The target is a SPOR domain-containing protein.

Target sequence: MTKYILVLYMCSMLSNNCPSSHYPGYQFETHTSCVEYGYRLAYGTFKNLEEMEEFEQEYIENSKIVVKFECKEINVPKPIVPPAKPKTNA

Starting nanobody (both chains numbered sequentially): QVQLQESGGGLVQAGGSLRLSCAASGSSFSRLNMGWYRQAPGKLRELVAAINTLGITNYADSVKGRFTISRDNAKNTVYLQMNSLKAEDTAVYYCNAFVAKGGRFYDYWGQGTQVTVSS

All structures and binding outcomes here were computed, not measured.

## Variant 1: I56F

Provided I56F was present, the binder's hold was predicted to tighten. In CDR2, phenylalanine kept isoleucine's backbone hydrogen bond to target Y37 and its packing against target Y37 and R40. The gains lay elsewhere: binder R31 formed a salt bridge with target E51, and binder N33 a hydrogen bond to target T45. The larger ring may have seated the binder slightly differently. This variant became the incumbent.

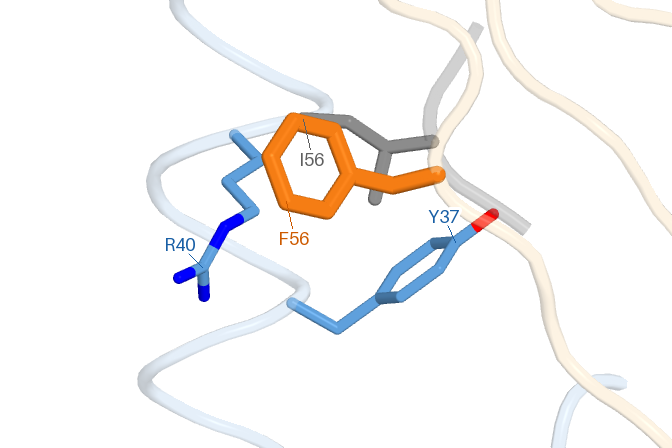
I56F beside target Y37 and R40, with the old side chain gray, the new one orange and target residues blue. In every panel, a dashed line is a polar contact in that particular model; the text counts only contacts that most of the models share.

## Variant 2: N33S, F56I, F105Y

With N33S, F56I and F105Y, the modelled complex seemed far more loosely bound. No reliable placement emerged, so the new contacts were unknown. The edits reversed I56F, shortened the CDR1 partner of target T45, and added a hydroxyl to a CDR3 ring nestled among target L8, Y9, M10 and S20 to H22. Burying an unpaired hydroxyl can be costly, but no edit could be singled out.

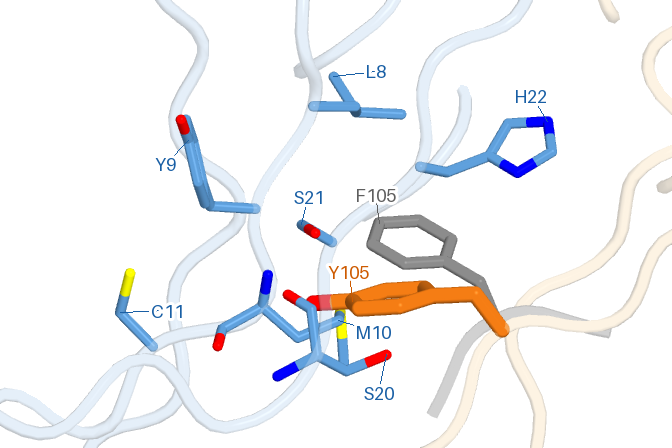
F105Y laid onto the incumbent's pose, near target L8 to C11 and S20 to H22.

## Variant 3: F98E, G102H, F105Y

Carrying F98E, G102H and F105Y in CDR3, the binder was predicted to bind much less readily. Again its position was uncertain. Binder F98 had rested against target L8, H22 and L41, a largely nonpolar patch that would probably accommodate a carboxylate poorly. G102 had only grazed the target, and F105Y remained a suspect.

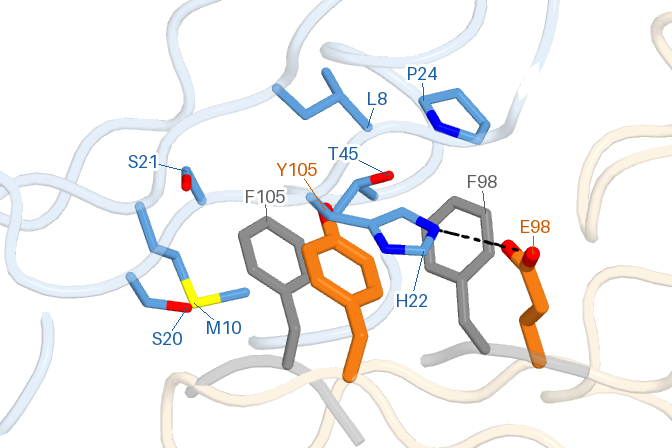
F105Y and F98E with target L8, M10, S20 to H22, P24 and T45.

## Variant 4: L54W, F56V, D107G

Once L54W, F56V and D107G were made, binding was expected to decrease relative to the incumbent. Tryptophan extended position 54's reach from target R40 to L41 and G44. Valine touched only target Y37, without the backbone hydrogen bond, and glycine gave up a faint contact with target H22. The binder shifted and its F98 left target L41, suggesting that redistributing bulk in CDR2 disturbed the wider fit.

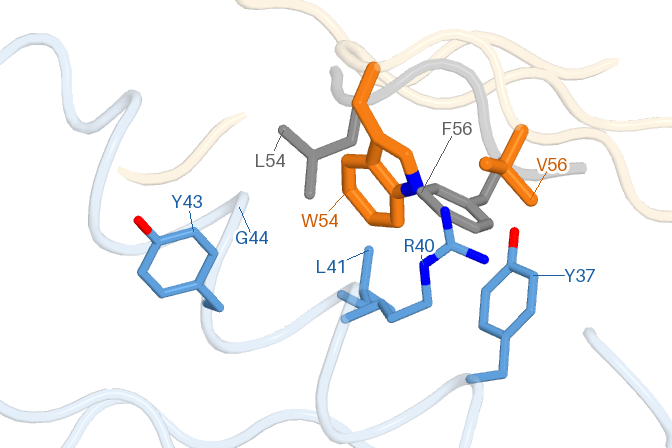
L54W and F56V beside target Y37, R40, L41, Y43 and G44.

## Variant 5: N33S

For N33S alone, the predicted outcome was a loss of affinity. Asparagine had hydrogen-bonded to target T45, whereas serine, probably too short, found no stable partner. Binder R31 gained target M52 but lost its salt bridge to E51. This edit may therefore have contributed to the result of variant 2.

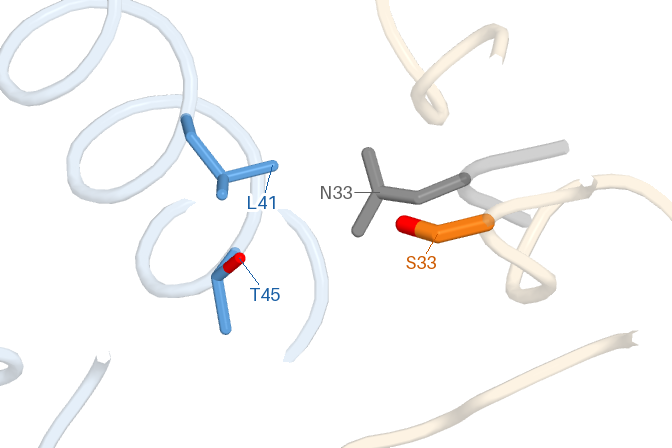
N33S near target L41 and T45.

## Variant 6: N58Y

Provided N58Y was present, the binder's grip was predicted to strengthen. Like asparagine, this CDR2 tyrosine lay against target Y26, F28 and Y37, and it added a hydrogen bond to the backbone of target Q27. A ring with a polar tip plausibly suited that aromatic cluster. Binder F98 and A100 also gained target P24 and L49 respectively, although R31's salt bridge and F105's backbone hydrogen bond disappeared. N58Y joined I56F in the incumbent.

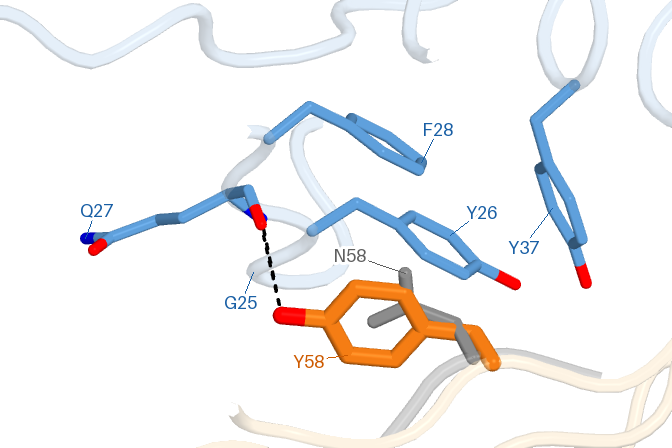
N58Y among target G25 to F28 and Y37.

## Variant 7: T53R, A100Y, G102E

With T53R, A100Y and G102E, the computed complex seemed much more weakly bound. In CDR2, arginine kept threonine's hydrogen bond to target N48 and added a salt bridge to E51. In CDR3, tyrosine added target M52, while binder K101 lost it. Glutamate, however, replaced glycine's backbone hydrogen bond to target E56 with a close approach of like charges. That repulsion may have outweighed the additions, though it was not tested alone.

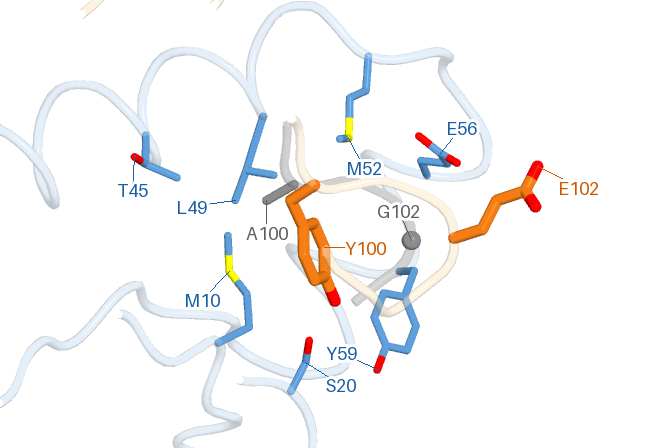
A100Y and G102E with target M10, L49, M52, E56 and Y59.

## Variant 8: R31G, F56H, D107L

Bearing R31G, F56H and D107L, the binder was predicted to engage the target far less readily. Glycine gave up CDR1's packing against target N48 and M52. The binder moved, leaving histidine away from target Y37 and R40 and only brushing K3 and Q27. Leucine did settle against target H22, which apparently could not offset losses in both CDR1 and CDR2.

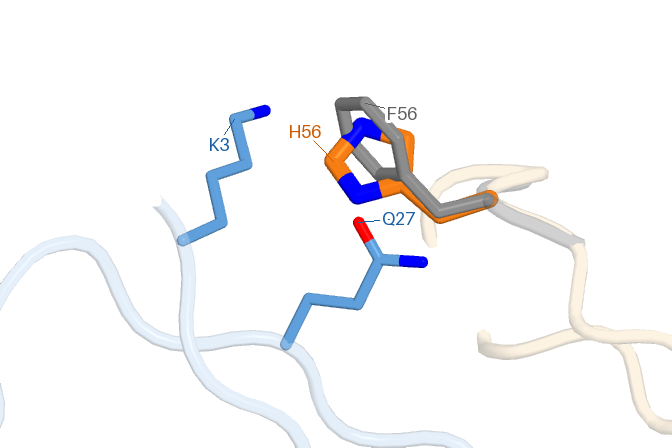
F56H near target K3 and Q27, with the old binder laid onto the new pose.

## Variant 9: F56Y, F98W, G103L

Once F56Y, F98W and G103L were introduced, binding was expected to increase over the incumbent. Tyrosine kept position 56's contacts and regained packing on target Y37, while tryptophan covered the same target L8, H22, P24 and L41 as phenylalanine.

The largest change was at CDR3 position 103. Glycine had hardly met the target, but leucine lay against its M10, C11, S12, P19 and I65, with a backbone hydrogen bond to S20. Filling this mostly nonpolar site probably helped, although the edits were not separated. Binder N33's hydrogen bond was lost, so it was evidently dispensable here. All three edits were carried forward.

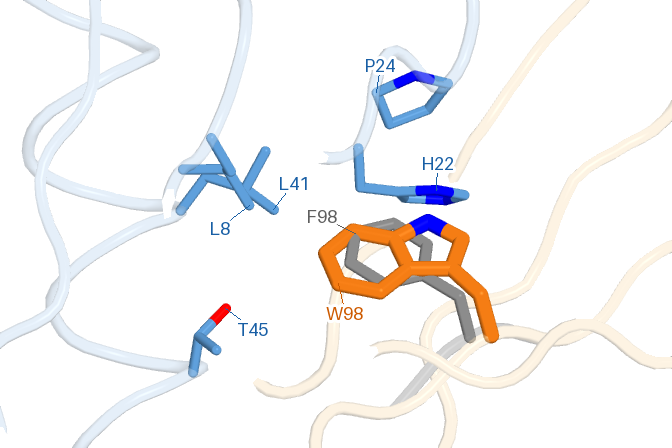
F98W against target L8, H22, P24, L41 and T45.

## Variant 10: T57L, Y58S, F105W

For T57L, Y58S and F105W, the prediction was a large loss of affinity. Position 57 stayed marginal. Serine kept target Y37 but gave up Y26, F28 and the Q27 hydrogen bond, and the binder's framework residues Y37 and L47 lost packing on target P24 and G25. Tryptophan retained phenylalanine's neighbours, adding target T45 and a hydrogen bond to S20. The losses clustered around position 58, but the cause remained unresolved.

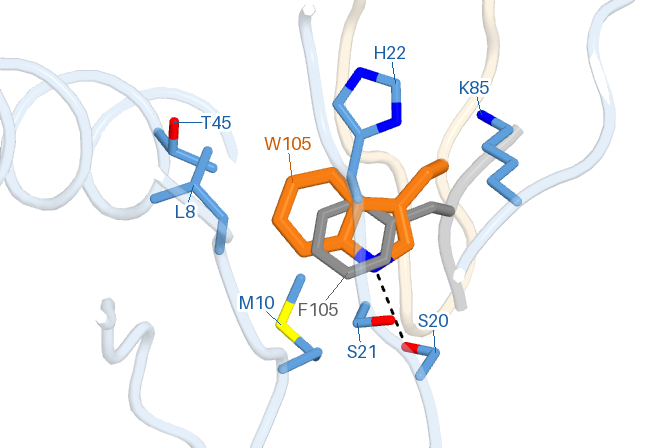
F105W with target L8, M10, S20 to H22, T45 and K85.

## Variant 11: T53N, W98N, A100I

Provided T53N, W98N and A100I were present, the binder's hold was predicted to loosen sharply. N53 hydrogen-bonded to the backbone of target G44, and I100 reached beyond target M10 to T45, L49 and M52. N98, however, kept only a glancing contact with target H22, vacating L8, P24 and L41. Together with variant 3, this suggested that the patch needed a large, mostly nonpolar ring.

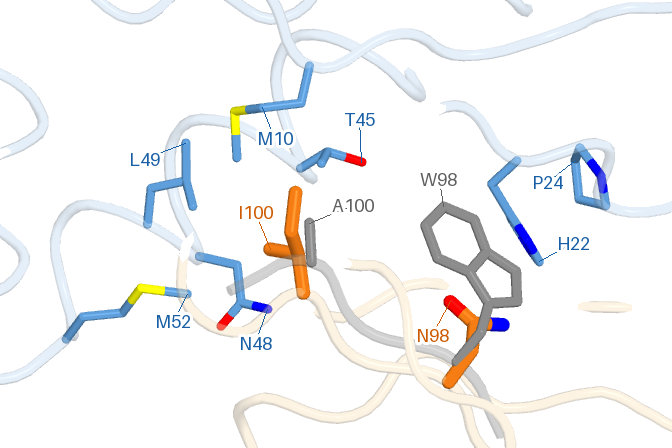
A100I and W98N with target M10, H22, P24, T45, L49 and M52.

## Variant 12: L54Y, Y56L, F105W

With L54Y, Y56L and F105W, the modelled complex seemed about as tightly bound as the incumbent, which stayed. Y54 traded packing on target Y43 for a hydrogen bond to R40's backbone. L56 lost the backbone hydrogen bond to target Y37 but added L41. W105 repeated its contacts from variant 10, so tryptophan there did not necessarily bring a large loss. Binder L103 lost target C11 and S12, and gains and losses may have cancelled.

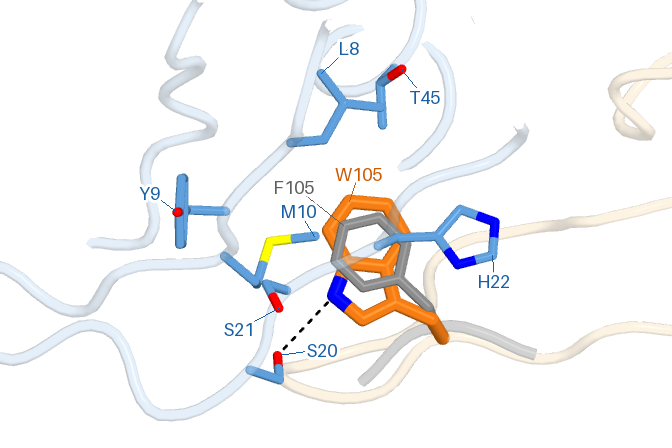
F105W among target L8 to M10, S20 to H22 and T45.

## Variant 13: R31H, Y58T, L103Y

Given R31H, Y58T and L103Y, the binder was predicted to bind more readily. Histidine exchanged a backbone hydrogen bond to target N48 for a hydrogen bond to E51, and added M52. Y103 left target C11 and S12 but reached F55 and Y59, hydrogen-bonding to the latter. Its ring and hydroxyl plausibly suited these aromatic neighbours. Binder W98 also gained a hydrogen bond to target Y26, and N52 one to R40's backbone.

Threonine kept only target Y37, much as serine had in variant 10, so shedding Y58's contacts did not by itself explain that earlier loss. The three edits entered the incumbent together, their separate effects unknown.

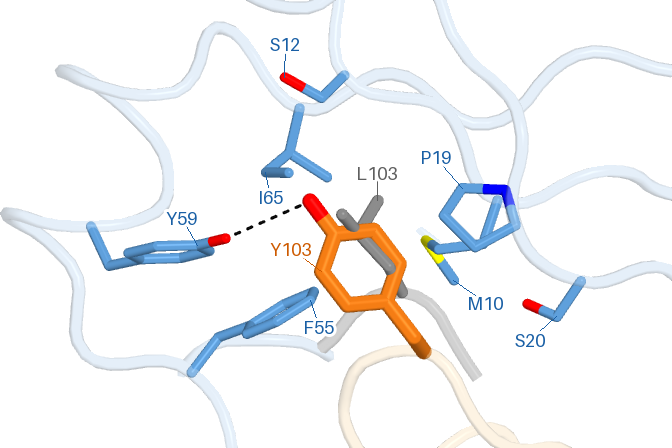
L103Y with target M10, S12, P19, S20, F55, Y59 and I65.

## Variant 14: Y56S

Once Y56S was made, binding was expected to stay about level. Serine preserved both the backbone hydrogen bond to target Y37 and the packing against R40. The ring thus seemed to contribute little in this setting, despite the earlier predicted gain from I56F. The incumbent kept tyrosine.

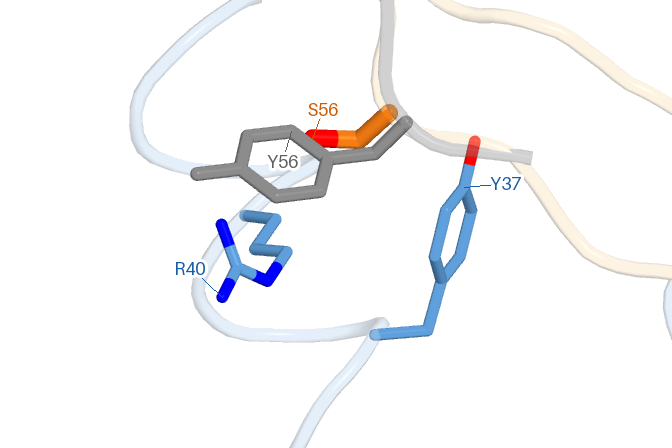
Y56S beside target Y37 and R40.

## Variant 15: F105L

For F105L, the predicted result was lower affinity. Leucine still met target S21 and H22 but no longer M10 or S20, and binder Y103 lost both its packing and its hydrogen bond with target Y59. The broader phenylalanine probably filled this site better and helped position the rest of CDR3.

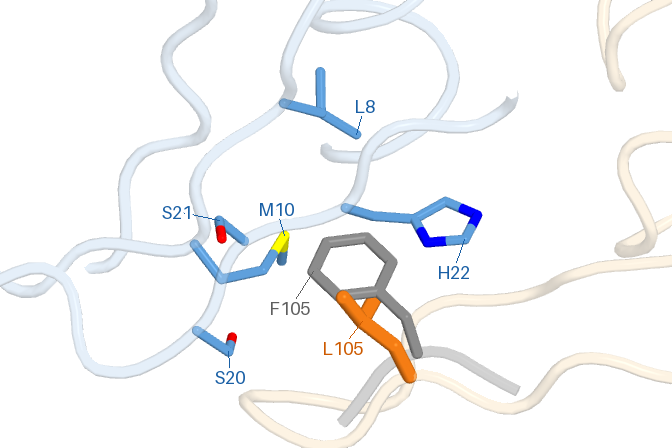
F105L near target L8, M10 and S20 to H22.

## Variant 16: T58V, W98Y, G102I

Provided T58V, W98Y and G102I were present, the binder's grip was predicted to weaken greatly. Valine regained target Y26 and F28. Tyrosine kept the hydrogen bond to target Y26 but lost L41, and isoleucine pressed against target E56, Y59 and I60. Binder H31 and V99 both lost target M52. These contacts gave no clear explanation, though replacing G102 may have restricted the CDR3 backbone.

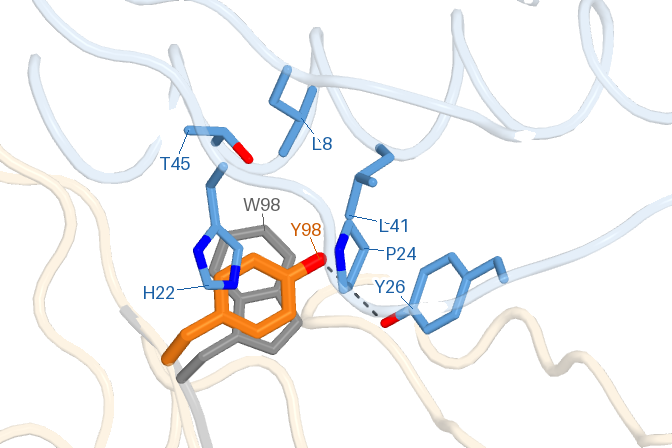
W98Y with target L8, H22, P24, Y26, L41 and T45.

## What this target wants from a binder

The best design was variant 13, which differed from the start by R31H, I56Y, N58T, F98W and G103Y. Its interface was modelled with confidence, and its predicted binding was far stronger than the starting nanobody's.

Final sequence: QVQLQESGGGLVQAGGSLRLSCAASGSSFSHLNMGWYRQAPGKLRELVAAINTLGYTTYADSVKGRFTISRDNAKNTVYLQMNSLKAEDTAVYYCNAWVAKGYRFYDYWGQGTQVTVSS

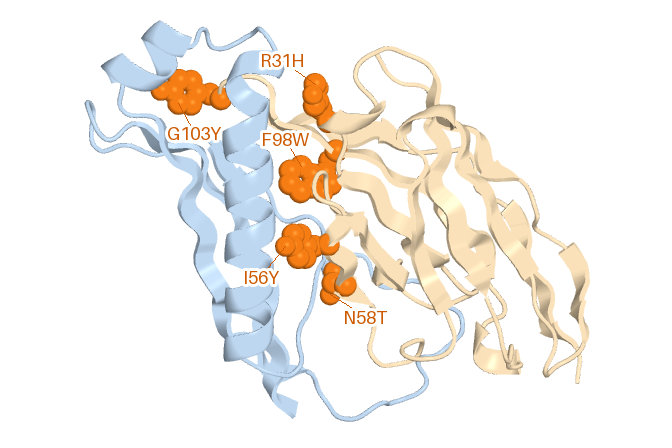
The final complex, with the target pale blue, the binder pale orange and side chains that differ from the start as orange spheres.

Above all, the predictions favored large CDR3 side chains: tryptophan or phenylalanine at 98 against target L8, H22, P24 and L41; tyrosine or leucine at 103 against target M10, P19 and I65; and phenylalanine at 105 against target M10 and S20 to H22. In CDR1, they favored histidine or arginine at 31, within reach of target N48 and E51.

CDR2 lay along the target helix bearing Y37 and R40 and appeared more tolerant. Position 56 accepted aromatic rings or, in the final setting, serine. Tyrosine at 58 improved predicted binding by itself, yet threonine served in the best design.

The predictions disfavored F105L and N33S, each tested alone. Polar or charged replacements at 98, tyrosine at 105 and every replacement of G102 appeared only in large predicted losses, but always alongside other edits, so these warnings were less certain.